Scientist: The target is a DUF2249 domain-containing protein from Ramlibacter.

Target sequence: MPGRSADNTTSDHAGPPMTPETDRPCSPPDDGECPPPTRAAAEQWHDGQTVHIDVRGMVPPQPLVAILRLVRSMPPAQVVAHLDRDPVMLYPELAELGWEASPMPGDAGEVRLLLRRIP

Starting minibinder: QSFEEFLEDFLNPMKSQYPPETVEVFAKIVREALREAGEKGFARELRRLVEEKMKEVSSEQMKAQLSFVGESLARQAEKFVRENN

The two are predicted to dock like this:
Amino acid sequence: MPGRSADNTTSDHAGPPMTPETDRPCSPPDDGECPPPTRAAAEQWHDGQTVHIDVRGMVPPQPLVAILRLVRSMPPAQVVAHLDRDPVMLYPELAELGWEASPMPGDAGEVRLLLRRIP
Amino acid sequence: QSFEEFLEDFLNPMKSQYPPETVEVFAKIVREALREAGEKGFARELRRLVEEKMKEVSSEQMKAQLSFVGESLARQAEKFVRENN
Repeated sequence: MPGRSADNTTSDHAGPPMTPETDRPCSPPDDGECPPPTRAAAEQWHDGQTVHIDVRGMVPPQPLVAILRLVRSMPPAQVVAHLDRDPVMLYPELAELGWEASPMPGDAGEVRLLLRRIP
Repeated sequence: QSFEEFLEDFLNPMKSQYPPETVEVFAKIVREALREAGEKGFARELRRLVEEKMKEVSSEQMKAQLSFVGESLARQAEKFVRENN
């Protein structure tokens, strides 16, 4: 059982009252409703010698471009890629670069791949 | 595997990953490259036709899509020809 929250009496974090600044126009344009945002750039982070790259929400071919750029430039020891769908067209490109991909368990709606250099 | 089967194996996954307009345009370019230059000249002709088409397209997204798949197929076709000769 995750035991306890430490019950700390925190000191007052009262700076000046913050002005409300989170006003967005609430005009709901029906057909102009914002589609779900797409992502222009991948997110990357390190976990030891592994680099994670998340390309979900990117428009093709940008997911593959981002992954290939990563493995070409300063390639890490291995990569975990997080994708929206099976990147069937990535695999030949990786093989040409001397990399292979293996599926990993991912979250619902996620395709997750472990990318490693072929010895 | 025949060259025609190889081309189909490349084109089929595109149908689920790219807009139908891009797939249709690219499939036409692929057929033309094969008709004009055959298997052996396919990659060079494909690159040429993709470059010409990109001059006609105003959509930067479609240009990027054609550029990526065109170069990918050209390199794979070069490998196919090399390994089967």

Colleague: The structures and binding effects here are all computed and would need confirming by experiment.

Scientist: If the binder were built with S72M, would it beat the starting design?

Colleague: Most likely, yes, so it becomes the parent. Ser72, on the binder's fourth helix, hydrogen-bonds to target Glu93. Methionine rests against that glutamate instead, and its longer nonpolar side chain may cover more surface.

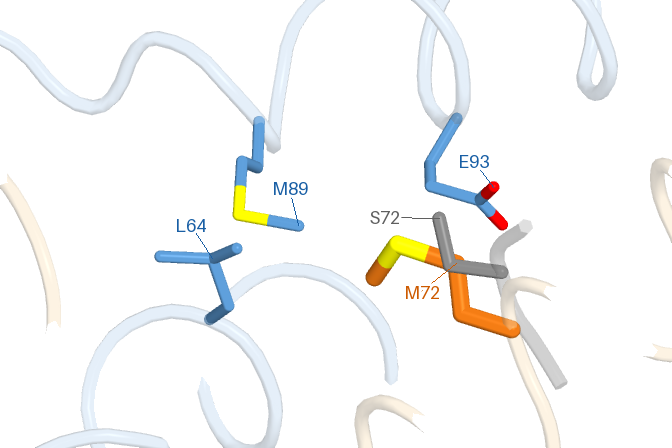
S72M beside target Leu64, Met89 and Glu93, with the old side chain gray, the new one orange and target residues blue. These views use one predicted model apiece and draw its polar contacts as dashes; the description keeps to bonds found in a majority of the models.

Scientist: Is the Q17K mutant a poorer binder than the parent?

Colleague: Yes, far poorer by prediction. Gln17, in the binder's first helix, hydrogen-bonds to the backbone of target Asp86 and touches Met89. With lysine, no reliable complex emerges, perhaps because that loop suits a neutral amide.

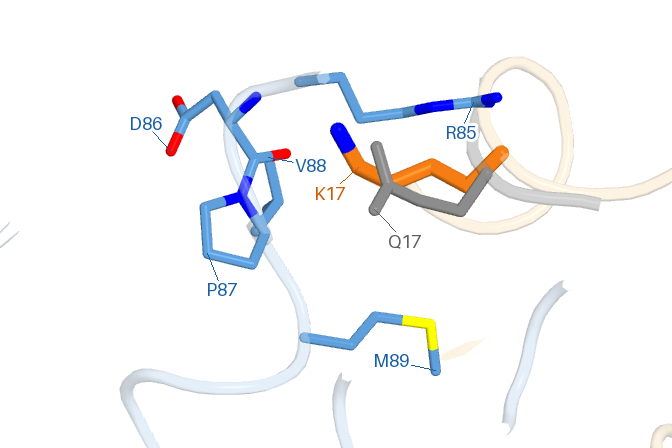
Q17K laid onto the parent's pose, near target Arg85 through Met89.

Scientist: Is Q17M with R75K worse at binding?

Colleague: Far worse, as modelled, with an uncertain binding position. Methionine cannot make Gln17's hydrogen bond, and lysine may not reproduce the salt bridge from binder Arg75 to target Glu93. Either replacement could be responsible.

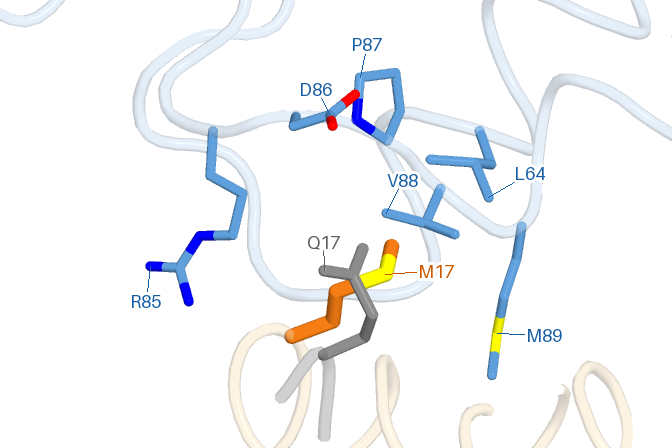
Q17M near target Leu64, Asp86 and Met89.

Scientist: Would a mutant with A64F and V81L beat the parent?

Colleague: Most likely, yes, and both carry forward. On the fourth helix, Ala64 only grazes target Pro61, whereas phenylalanine lies against Pro61 and Val65. Binder residue 81 makes no lasting target contact as valine or leucine. The added hydrophobic contact is a plausible cause, though neither replacement is tested alone.

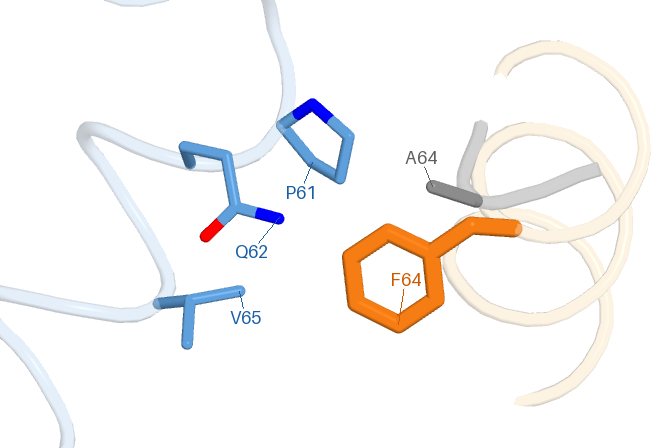
A64F beside target Pro61, Gln62 and Val65.

Scientist: Does Q17F make a poorer binder?

Colleague: Yes, a much poorer one in the predictions, which cannot place it reliably. The ring has no way to replace glutamine's hydrogen bond to target Asp86.

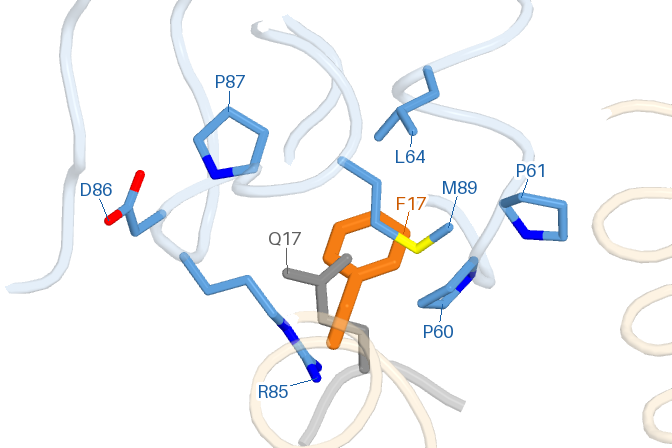
Q17F near target Pro60, Asp86 and Met89.

Scientist: Is Y18W with K79P worse than the parent?

Colleague: It is predicted to be far worse, without a dependable pose. Tyr18, in a binder loop, contacts target Pro60, Pro61 and Met89, while Lys79, on the fourth helix, forms a salt bridge with target Glu96. Proline removes that charge and may distort the helix, but tryptophan could contribute too.

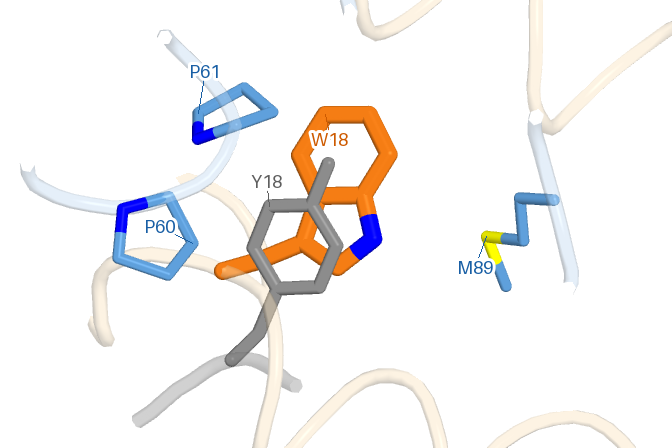
Y18W beside target Pro60, Pro61 and Met89.

Scientist: Would K79A alone beat the parent?

Colleague: Probably not; it should fall far short, and its placement is uncertain. Alanine suits helices, so the likely problem is losing lysine's contact and charge pairing with target Glu96.

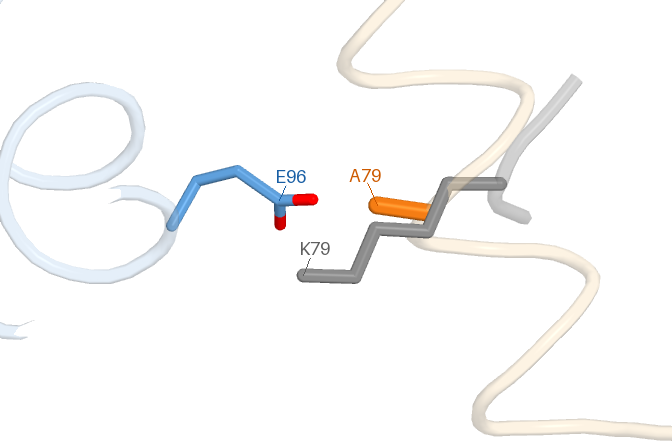
K79A opposite target Glu96.

Scientist: Is the mutant with M14F and Q17A a poorer binder?

Colleague: Yes, far poorer by prediction, with no trustworthy complex. Met14, in the first helix, rests against target Met89, where a rigid ring might fit badly. Alanine also gives up Gln17's hydrogen bond, so the effects cannot be separated.

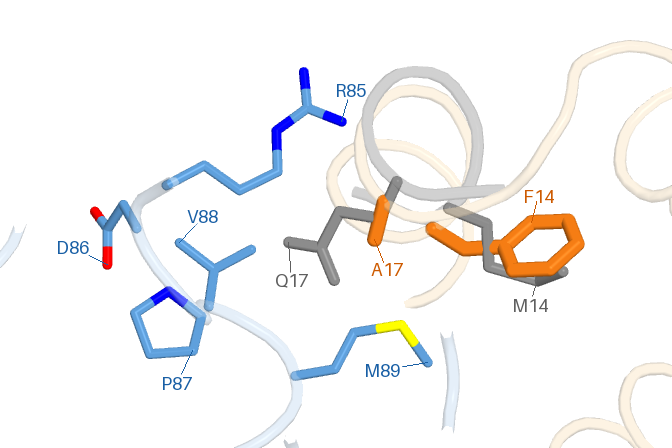
Q17A and M14F near target Asp86, Val88 and Met89.

Scientist: Is F64Y with Q76M worse at binding?

Colleague: Far worse, as modelled, and the pose is unresolved. Tyrosine adds a hydroxyl to the ring that meets target Pro61 and Val65. Methionine removes the hydrogen bond from Gln76, on the fourth helix, to target Glu93. Either might matter.

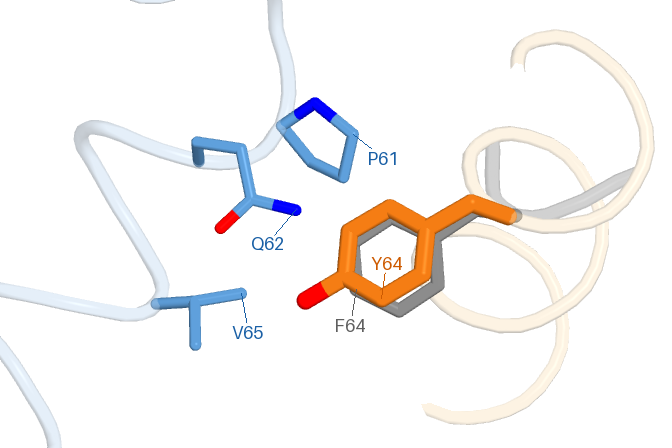
F64Y beside target Pro61, Gln62 and Val65.

Scientist: If Q17R were built, would it beat the parent?

Colleague: Probably not; it should fall far short, with no reliable placement. Arginine can donate hydrogen bonds, but its length and charge may not suit glutamine's site at the target's Asp86 backbone.

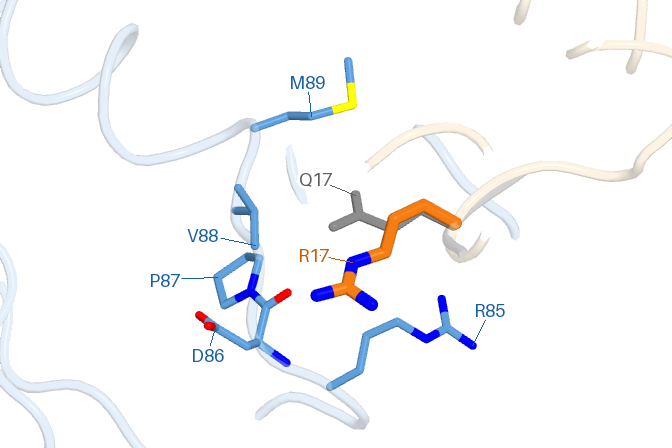
Q17R laid onto the parent's pose, near target Arg85 through Met89.

Scientist: Does Q65D give a poorer binder?

Colleague: Yes, it is predicted to be far poorer, and its pose is doubtful. Gln65, on the fourth helix, hydrogen-bonds to the backbone of target Pro60. Aspartate is shorter and normally cannot donate to a carbonyl, which may explain the loss.

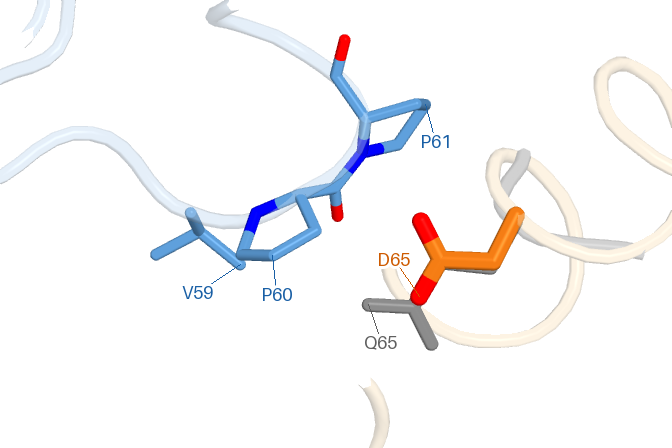
Q65D laid onto the parent's pose, near target Val59, Pro60 and Pro61.

Scientist: Is F64W worse than the parent?

Colleague: Yes, worse by prediction. The binder shifts, and tryptophan keeps target Pro61 but trades Val65 for Arg39 and Gln62. The larger ring may not fit where phenylalanine sits.

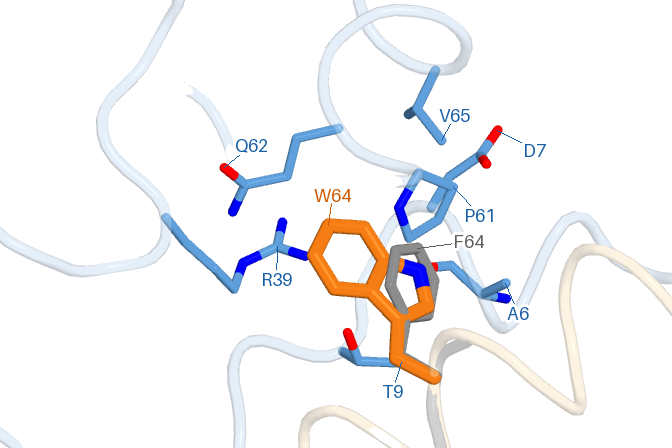
F64W with the old binder laid onto the new pose, near target Arg39, Pro61, Gln62 and Val65.

Scientist: Would Q76L bind better than the parent?

Colleague: Probably not; it should be much weaker, and no convincing complex forms. Leucine cannot hydrogen-bond to target Glu93, suggesting this position needs a polar group.

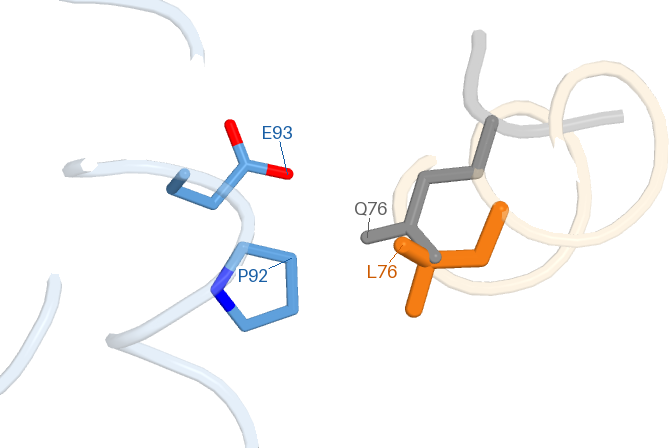
Q76L beside target Pro92 and Glu93.

Scientist: Is Q76R a poorer binder?

Colleague: No, it is predicted to be better and becomes the parent. Arginine replaces the hydrogen bond to target Glu93 with a salt bridge, lies along Pro92 and hydrogen-bonds to the Met89 backbone. Its reach and charge seem to suit this spot. Binder Gln17 also gains contact with Met89.

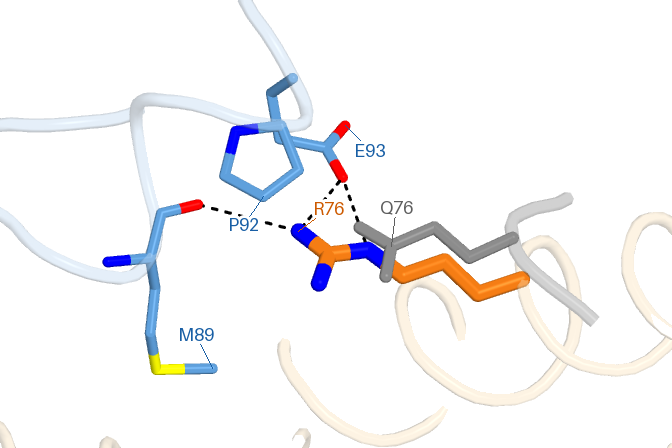
Q76R beside target Met89, Pro92 and Glu93.

Scientist: Is P13A worse at binding?

Colleague: No, it is modelled as better and carries forward. Pro13, in the first helix, presses against target Val88, while alanine only brushes Val88 and Met89. However, binder Gln17 gains contact with Pro87 and Val88. Removing proline may let the helix settle against that loop.

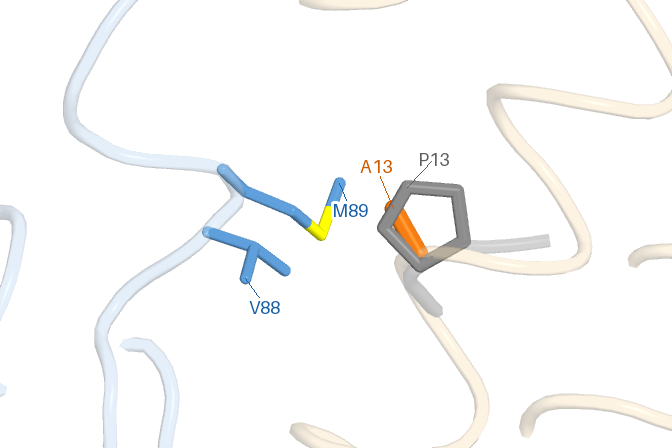
P13A beside target Val88 and Met89.

Scientist: Would Y18W by itself beat this parent?

Colleague: Probably not; it would fall short. Tryptophan meets the same target residues as tyrosine, Pro60, Pro61 and Met89, and binder Met72 even gains contact with Met89. The contacts don't explain the decline.

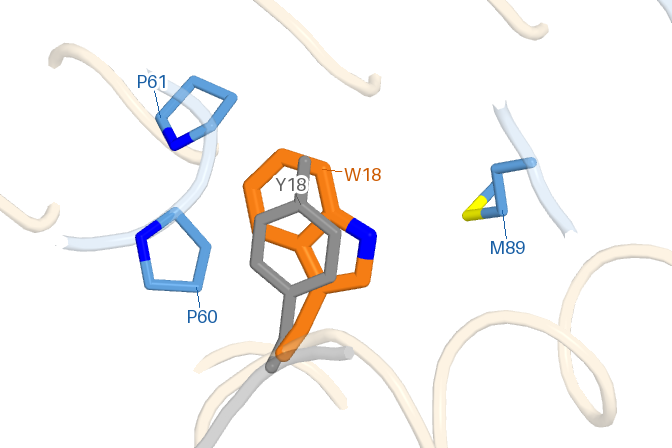
Y18W against target Pro60, Pro61 and Met89.

Scientist: Is the Q17W mutant a poorer binder?

Colleague: Yes, poorer by prediction. Tryptophan touches target Pro60, Pro63, Leu64 and Arg85 through Pro87, but loses the Asp86 hydrogen bond and the contacts with Val88 and Met89. Broader coverage apparently cannot replace glutamine's fit.

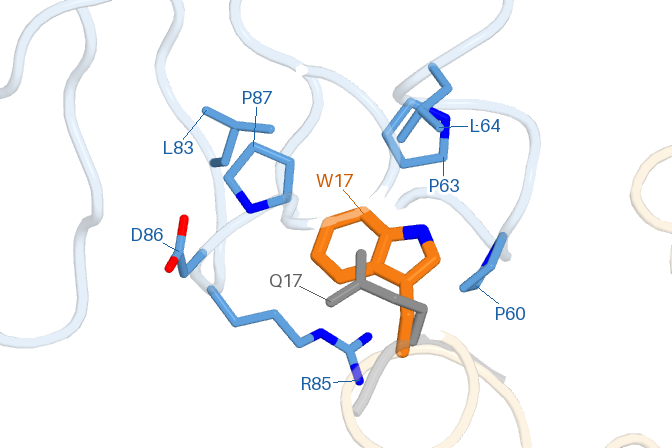
Q17W among target Pro60, Pro63, Leu64, Arg85, Asp86 and Pro87.

Scientist: Is R76I worse than the parent?

Colleague: Yes, far worse, as modelled. Isoleucine keeps no stable target contact, giving up arginine's interactions with Met89, Pro92 and Glu93. Binder Lys79 also stops lying against target Glu96, though binder Phe64 gains contact with Gln62. As with leucine, a nonpolar side chain seems ill-suited here.

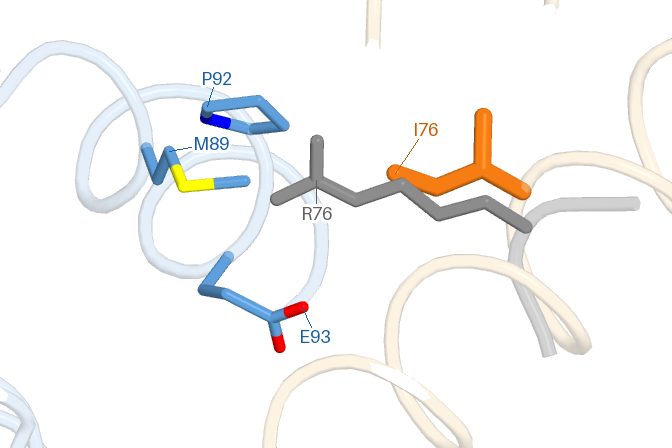
R76I near target Met89, Pro92 and Glu93.

Scientist: Which design comes out best overall?

Colleague: The one carrying P13A, A64F, S72M, Q76R and V81L. It is predicted to bind far better than the start, with a confidently modelled interface.

Final sequence: QSFEEFLEDFLNAMKSQYPPETVEVFAKIVREALREAGEKGFARELRRLVEEKMKEVSSEQMKFQLSFVGEMLARRAEKFLRENN

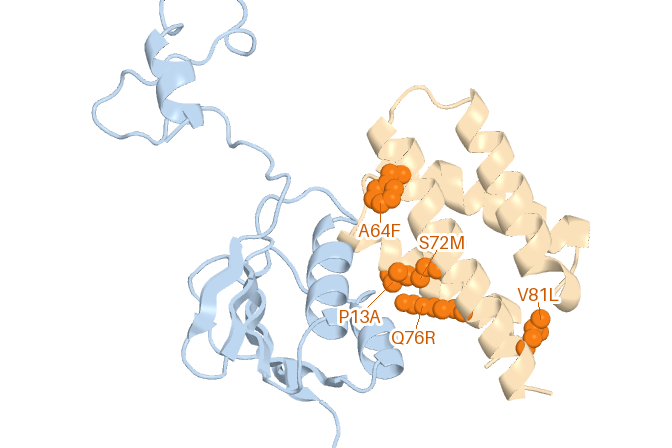
The final complex, with the target pale blue, the binder pale orange and side chains that differ from the start as orange spheres.

Scientist: So what does this target want from a binder?

Colleague: The predictions favor a hydrophobic core with well-placed polar contacts. Binder Phe10, Met14 and Tyr18 gather around target Met89, while Tyr18, Phe64 and Phe68 cover target Pro61. Glutamines at binder positions 17 and 65 hydrogen-bond to the target's backbone at Asp86 and Pro60. Binder Arg75 and Arg76 pair with target Glu93, and Lys79 with Glu96. Methionine is preferred over serine at binder position 72, and alanine over proline at 13.

The predictions argue against replacing Gln17, putting aspartate at 65, removing the positive charge at 76 or 79, and enlarging the rings at 18 or 64 to tryptophan.